User: What surface does this antibody Fv cover on its target, the S4 RNA-binding domain of tyrosine--tRNA ligase from Leifsonia xyli subsp. xyli?

Target: VAIAQALVDTGLTKSLSEARRAVAQGGVSANNATVQDADAPVGDALLPGGMLVLRRGKKTLAGVFV

Starting Fv: VH: EVKLVESGGGLVKPGGSLKLSCAASGFSYDDDGQSWVRQTPEKRLEWVATIYIEFDQLYSLDSVKGRFTFFRDNARNTLYLQMSSLRSEDTAMYFCSRLDDEGEAQYWGQGTLVTVSS VL: DVLMTQTPLSLPVGLGDQASISCRSSQSLSFSKVDNFLEWYLQKPGQSPKLLIYKASNRFSGVPDRFSGSGSGTDFTLKISRVEAEDLGVYYCFQALKIPLTFGGGTKLEIK

This is the structural model for those sequences.
């Protein structure tokens, strides 16, 4: 599952186009690291226990479990 | 139907302040972005800022950082642009817009004129 | 910053003629190898800008099919197959990818 799709699935963005744009503009982080590639798989950044924490902007978080 | 109306423009001296309003009606509460775009007397369009209030996310021109601040009054369904330390190059017609779900500027107001002159 | 260069600056046309407007960006507007974040706007006299084309080639809702956009990367074109009086005004391209977002300088479409 790509990060762009995870952003849509969690409701942090409303479309894949918005997800790609948000990533391109530096507005998304995964586990406190700015996402550089919207097509990167979520598995590349998992915490122990198989969780990824996505953040849009300063305060909006969503968890993804694999 | 979404409708946007800007207000608060006027004539102000350099170094002065103005507060612009972008009042919205006819929309559901959501987290779509809002933008400000200005048009100079030479008819050049210049993007000023894009704001996603619900995400506390702001992108803006470097030249307005520290001088322009943005905030929303949900009860009045209005986005405000507080301008300070105004310069002559800030003279423009200021448009607000609202982005749709795809991030495209679907709705525009008719603009409010800001003139910064001695 | 991404520089957006439009040509021509002024385009006189007859009603019913075909019109073509070019926009070139100083950096690629392609992201994820799929999307080109280039938009076209029309501003009629006394009005705000109105979106015509997004992602280089997609007509926005309500835009007549005589408008078409094409191109990718750094080189983009807007075509109007049969110009009508309501099409007159200034056309702007806009890149919606890299901060600060930037407009081209505009092309005025006017009657010969």
């Amino acid at each position: 599952v790509a990060i762009a799709q995870a952003l849509v699935d969690t409701g942090l963005t409303k479309s894949l186009s918005e997800a790609r744009r948000a990533v391109a503009q530096g507005g998304v982080s995964a586990n406190n690291a700015t996402v550089q590639d919207a097509d990167a798989p979520v598995g590349d950044a998992l915490l122990p226990g198989g969780m990824l924490v996505l953040r849009r902007g300063k305060k909006t978080l969503a968890g993804v479990f694999v | 139907e979404v409708k946007l109306v800007e207000s608060g423009g006027g004539l102000v001296k350099p170094g002065g302040s103005l507060k612009l309003s972008c009042a919205a009606s006819g929309f559901s509460y959501d987290d779509d972005g809002q933008s400000w775009v200005r048009q100079t007397p030479e008819k050049r369009l210049e993007w000023v800022a894009t704001i996603y209030i619900e995400f506390d996310q702001l992108y803006s021109l470097d030249s307005v950082k520290g001088r322009f601040t943005f905030f929303r009054d949900n009860a009045r369904n209005t986005l405000y642009l507080q301008m300070s330390s105004l310069r002559s190059e800030d003279t423009a017609m200021y448009f607000c817009s609202r982005l749709d779900d795809e991030g495209e500027a679907q709705y525009w107001g008719q603009g409010t004129l800001v003139t910064v002159s001695s | 910053d991404v520089l957006m260069t439009q040509t021509p600056l002024s385009l006189p046309v007859g009603l019913g003629d075909q019109a073509s407007i070019s926009c070139r960006s100083s950096q690629s507007l392609s992201f994820s190898k799929v999307d080109n974040f280039l938009e076209w706007y029309l501003q009629k006299p006394g009005q705000s800008p109105k979106l015509l084309i997004y992602k280089a080639s997609n007509r926005f809702s309500g835009v007549p099919d005589r408008f078409s956009g094409s191109g990718s990367g750094t080189d983009f074109t807007l075509k109007i197959s049969r110009v009508e009086a309501e099409d007159l005004g200034v056309y702007y391209c806009f890149q919606a990818l890299k901060i600060p977002l930037t407009f081209g300088g505009g092309t005025k479409l006017e009657i010969k």

Model: It covers a helical stretch of the target from Leu16 to Gln25, the loop before it carrying Lys14 and Ser15, and a patch from Arg56 to Thr60. Numbering is sequential along each chain, and antibody residues are marked VH or VL. Every structure here, and every gain, loss or tie, is computed rather than measured.

User: What does VH Glu104Gly + VL Phe31Trp do? In CDR-H3, Glu104 forms a salt bridge with target Arg21, while Phe31 in CDR-L1 rests against target Arg20, Val23 and Ala24.

Model: The variant ranks higher and becomes the parent sequence, on which further substitutions are made. Gly104 has no stable contact, while Trp31 lies against target Arg20, Ala24 and Ala38. VL Asp35 and Phe37 also gain contacts with target Ser17. The salt bridge seems dispensable, but neither substitution can be credited alone.

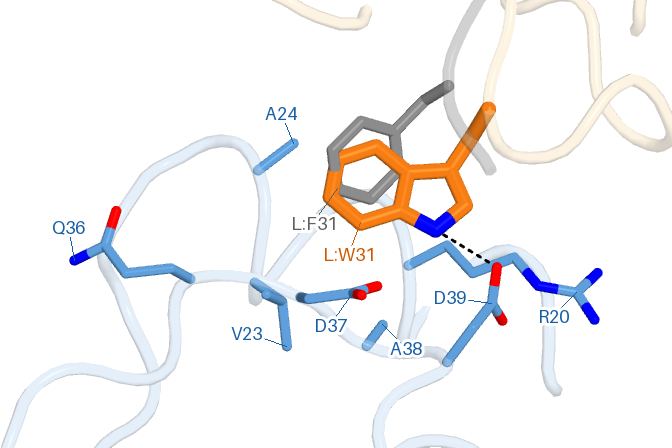
VL Phe31Trp near target Arg20, Val23, Ala24 and Ala38, with the old side chain gray, the new one orange and target residues blue. These views use one predicted model apiece and draw its polar contacts as dashes; a bond that most other predictions lack is treated as absent in the text.

User: And VH Asp31Thr + Asp32Ser, in CDR-H1? Asp31 only grazes target Lys14, whereas Asp32 forms a salt bridge with it.

Model: Predicted affinity falls sharply, and the complex cannot be modelled reliably. Removing both negative charges beside the lysine is a likely cause, though their shares cannot be separated.

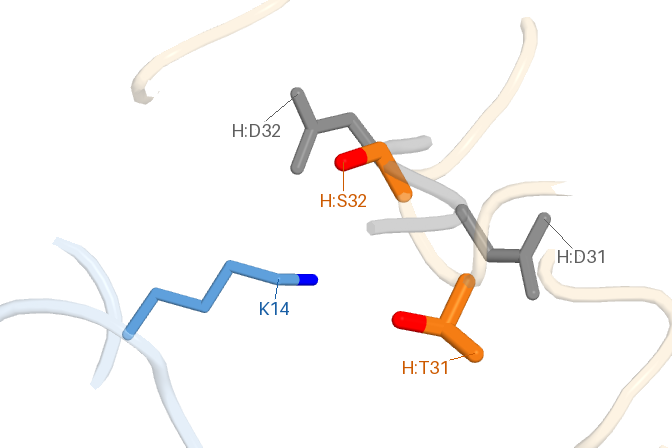
VH Asp31Thr + Asp32Ser, superimposed on the parent's pose beside target Lys14.

User: What about VL Asp35Asn + Leu97Ile? Asp35 in CDR-L1 hydrogen-bonds to target Ser17 and pairs with Arg20. Leu97 in CDR-L3 touches target Ala24 and bonds to Gln25 through its backbone.

Model: This variant ranks far lower, with no dependable pose. Asparagine keeps aspartate's shape but lacks its charge, and isoleucine branches closer to the backbone than leucine. Either could be responsible.

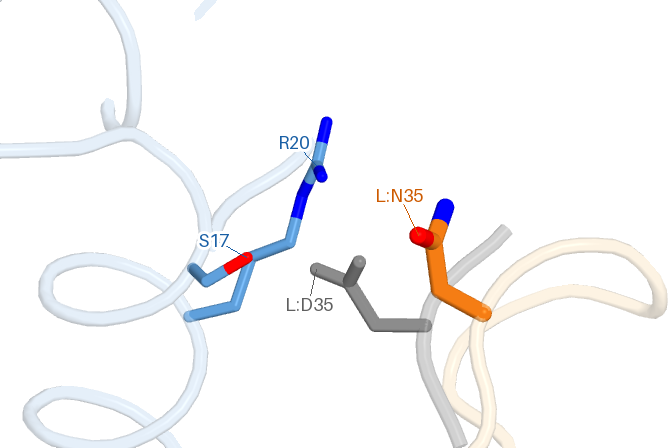
VL Asp35Asn, superimposed on the parent's pose near target Ser17 and Arg20.

User: Suppose VL Asp35Gln comes alone, replacing that same partner of target Ser17 and Arg20?

Model: It is predicted to be severely damaging, and again the binding geometry is uncertain. Glutamine can hydrogen-bond but cannot form a salt bridge, which suggests that target Arg20 needs a negative charge opposite it.

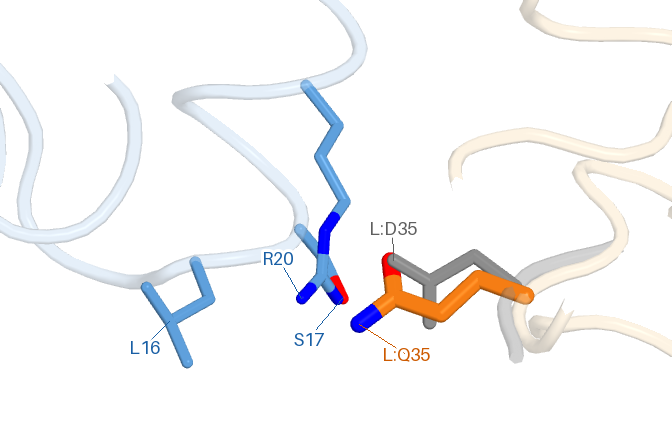
VL Asp35Gln, overlaid on the parent's pose near target Leu16, Ser17 and Arg20.

User: How does VH Phe55Asp + VH Gly103Tyr + VL Ala96Glu fare? Phe55 in CDR-H2 lies against target Leu12, Arg56 and Thr60, with a backbone bond to Lys58. Gly103 brushes target Arg21, and Ala96's backbone bonds to target Gln25.

Model: It underperforms in silico, and no trustworthy pose emerges. Aspartate gives up a broad nonpolar surface, while tyrosine and glutamate add bulk where side chains were minimal. The cause remains unresolved among the three.

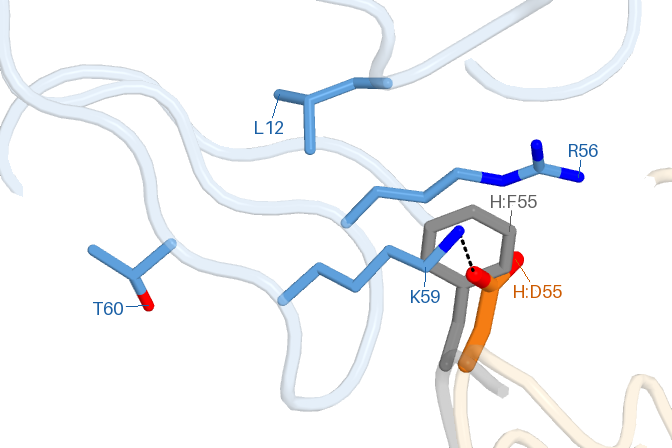
VH Phe55Asp with target Leu12, Arg56, Lys59 and Thr60.

User: What happens with VL Ala96Ser alone, at that CDR-L3 backbone contact with target Gln25?

Model: It is predicted to boost binding and is carried forward. Ser96 keeps the backbone bond and adds no target contact. Elsewhere, VH Asp31 regains a salt bridge with target Lys14, and VH Asp101 bonds to Ser15, although it also approaches the like-charged Glu18. The benefit may be indirect, since the serine's own contacts do not explain it.

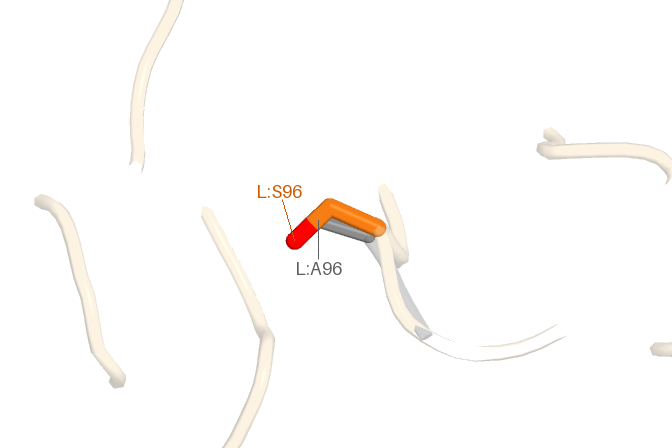
VL Ala96Ser, with no target residue near enough to be drawn.

User: Consider VH Tyr29Phe + VL Trp31Val + VL Phe37Asn. Tyr29 has no lasting target contact. Trp31 now spreads over target Arg20, Val23, Ala24, Asp37 and Ala38, and Phe37 leans on target Ser17 and Arg21.

Model: Predicted affinity rises, making this the new parent sequence. Phe29 stays off the target, Val31 touches only Arg20, and Asn37 both contacts and hydrogen-bonds to Arg21. VH Asp101 gains a backbone bond with target Glu18. A polar partner may suit Arg21, though no substitution is isolated, and a large ring at VL 31 appears unnecessary.

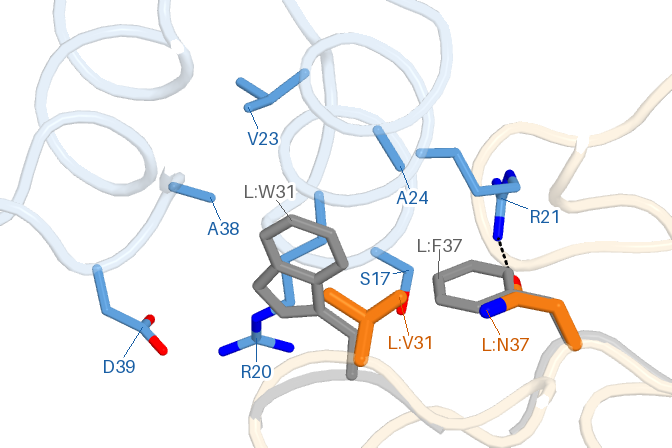
VL Trp31Val + Phe37Asn among target Ser17, Arg20, Arg21, Val23 and Ala24.

User: In this parent, VH Glu102 in CDR-H3 hydrogen-bonds to target Ser17. What does Glu102Asp do?

Model: The variant ranks lower. Asp102 loses Ser17 and makes a backbone bond to target Arg21 instead. Neighboring VH Asp101 gains a salt bridge with target Lys14 but loses hydrogen bonds to Ser15 and Glu18. With charge unchanged, the shorter reach probably unsettles this network.

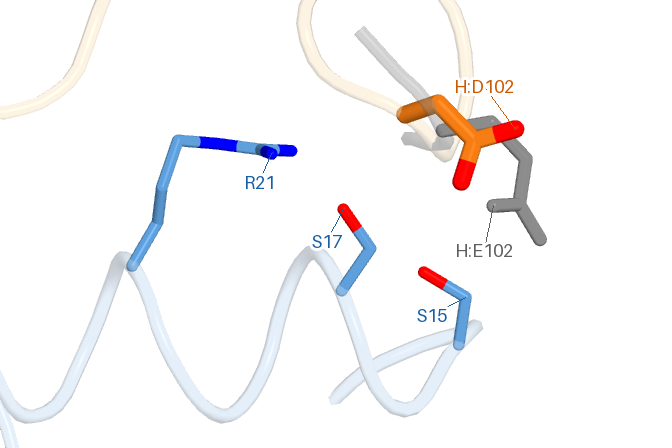
VH Glu102Asp near target Ser15, Ser17 and Arg21.

User: And VH Tyr52Phe + VL Ser96His? Tyr52 in CDR-H2 makes only glancing contact with target Glu18 and Arg56, and Ser96 holds the backbone bond to target Gln25.

Model: The pair is predicted to diminish binding. Phe52 settles against target Arg56, and His96 adds contact with Arg21 while keeping the Gln25 bond. However, VH Asp101 again loses bonds to target Ser15 and Glu18. That may outweigh the added packing, whichever substitution causes it.

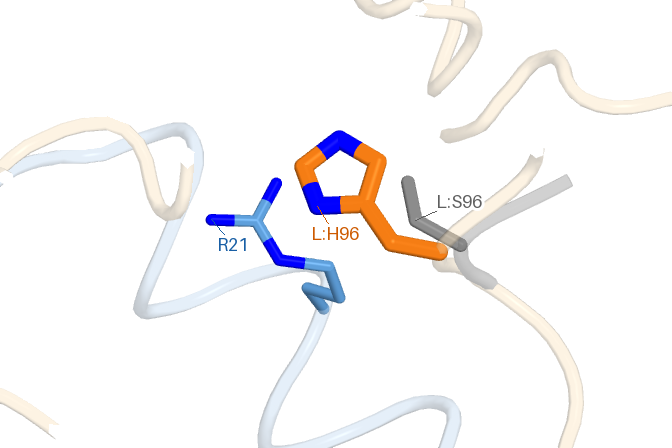
VL Ser96His beside target Arg21.

User: What of VH Asp101Val + VL Lys55Ser? Asp101 touches target Lys14 and hydrogen-bonds with Ser15, Glu18 and Arg21, largely through backbone atoms. Lys55 in CDR-L2 bonds to target Ser17.

Model: This variant underperforms badly in silico. Val101 merely skims target Lys14 and Arg21, Ser55 has no stable contact, and VH Glu102 lets go of Ser17. Removing the like charge near target Glu18 apparently cannot make up for so many lost hydrogen bonds.

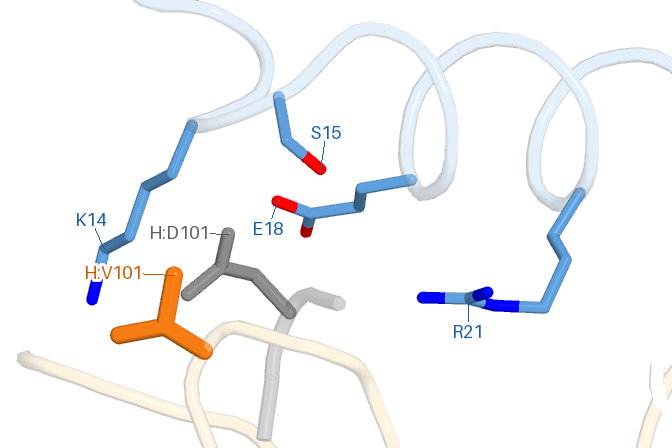
VH Asp101Val with target Lys14, Ser15, Glu18 and Arg21.

User: How about VL Asp35Glu + Ile99Lys? Asp35 still engages target Ser17 and Arg20, and Ile99 in CDR-L3 rests on target Gln25.

Model: The pair is predicted to be tolerated, ranking about level, and the parent sequence stays. Glu35 preserves the hydrogen bond and salt bridge. Lys99 still touches target Gln25 and adds a bond to its backbone. Set against the asparagine and glutamine variants, this suggests charge matters more than length at VL 35.

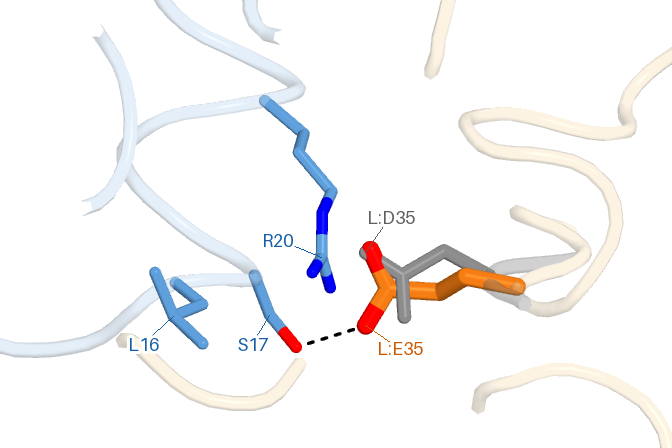
VL Asp35Glu near target Leu16, Ser17 and Arg20.

User: What does VL Lys55Gly do by itself, given the lysine's hydrogen bond to target Ser17?

Model: Predicted affinity falls. Gly55 makes no persistent contact, and VH Asp101 trades bonds to target Ser15 and Glu18 for a salt bridge with Lys14. The long lysine probably helps position the start of the helix, which neither glycine nor serine reaches.

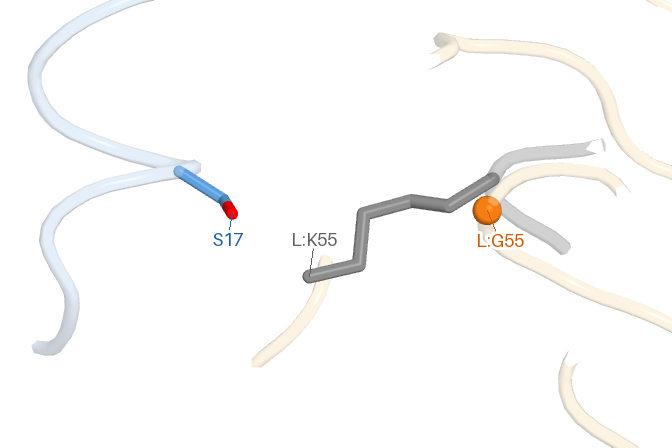
VL Lys55Gly beside target Ser17.

User: And VH Gln57Leu + Gly103Tyr? Gln57 in CDR-H2 hydrogen-bonds to target Arg56 and the Gly27 backbone, and touches Gly57. Gly103 sits at the fringe of target Arg21.

Model: They are predicted to diminish binding greatly. Leu57 keeps only the contact with target Gly57, as its side chain cannot hydrogen-bond. Tyr103 finds no steady partner, and CDR-H3 loses bonds to target Ser15, Ser17 and Glu18. Lost polar bonds and a crowded loop are both plausible causes.

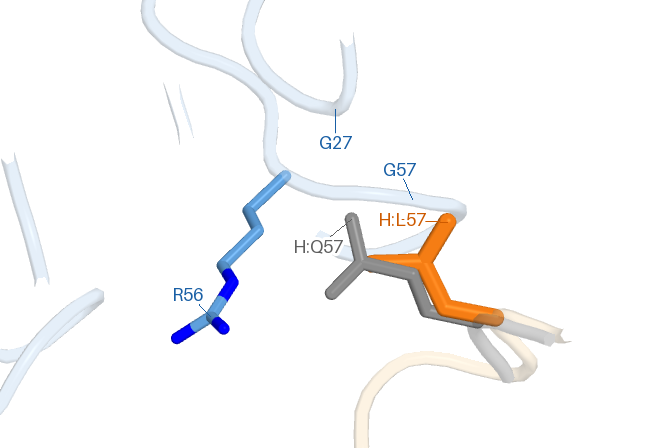
VH Gln57Leu with target Gly27, Arg56 and Gly57.

User: What about VH Phe55Leu, where the ring covers target Leu12, Arg56 and Thr60 and the backbone bonds to Lys58?

Model: Predicted affinity is essentially unchanged, so the parent sequence is retained. Leu55 keeps Arg56, Thr60 and the backbone bond, but not Leu12. Bonds from VH Asp31 to target Lys14 and VH Gln57 to target Arg56 also disappear. A sizeable nonpolar side chain seems sufficient here.

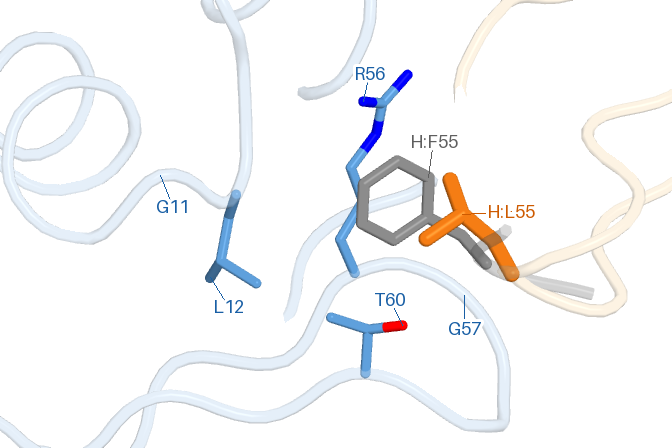
VH Phe55Leu near target Leu12, Arg56 and Thr60.

User: How does VH Tyr59Asp + VL Asp35Ser fare? Tyr59 in CDR-H2 lies against target Gln25, and Asp35 holds target Ser17 and Arg20.

Model: It ranks far lower, and no pose can be assigned with confidence. This fits the other variants lacking an acid at VL 35, although losing the tyrosine ring may contribute.

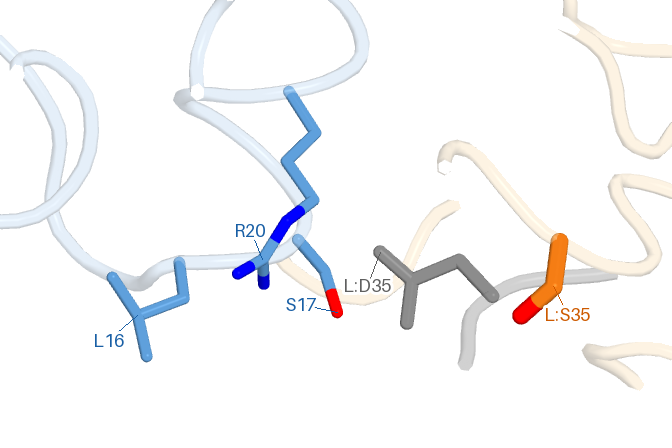
VL Asp35Ser with target Leu16, Ser17 and Arg20.

User: Which design is best overall?

Model: It is the current parent sequence, carrying VH Tyr29Phe + Glu104Gly and VL Phe31Val + Phe37Asn + Ala96Ser relative to the start. It ranks far higher than the starting Fv, and its interface is predicted with confidence.

Final Fv: VH: EVKLVESGGGLVKPGGSLKLSCAASGFSFDDDGQSWVRQTPEKRLEWVATIYIEFDQLYSLDSVKGRFTFFRDNARNTLYLQMSSLRSEDTAMYFCSRLDDEGGAQYWGQGTLVTVSS VL: DVLMTQTPLSLPVGLGDQASISCRSSQSLSVSKVDNNLEWYLQKPGQSPKLLIYKASNRFSGVPDRFSGSGSGTDFTLKISRVEAEDLGVYYCFQSLKIPLTFGGGTKLEIK

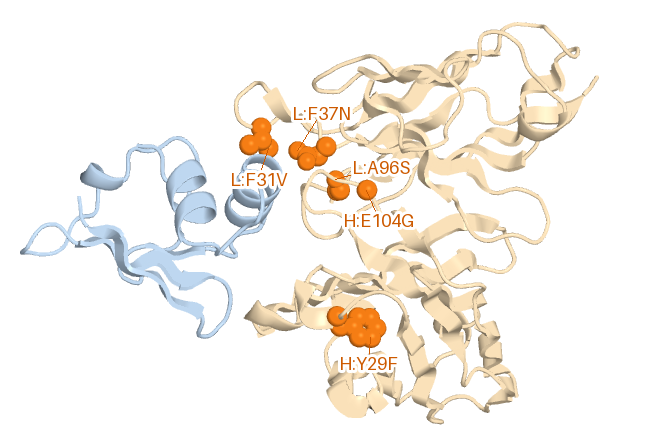
The final complex, with the target pale blue, the Fv pale orange and side chains that differ from the start as orange spheres.

User: So what does this target want from a binder?

Model: The predictions favor an acid at VL 35 facing target Arg20 and Ser17, and acidic VH 31 and 32 beside target Lys14. They favor hydrogen bonds around the start of the helix from VH Asp101, VH Glu102 and VL Lys55, with a small serine at VL 96. A sizeable nonpolar residue suits VH 55, against target Arg56 and Thr60.

With support only from combined substitutions, they also favor VL Asn37 at target Arg21, VH Gln57 at target Gly27 and Arg56, and VH Tyr59 and VL Leu97 around target Ala24 and Gln25.

They argue against neutralizing VL 35, shortening VH Glu102 or VL Lys55 and, less certainly, adding bulk at VH 103 or VL 96. Extra packing or a new salt bridge does not appear to repay a disrupted CDR-H3 hydrogen-bond network.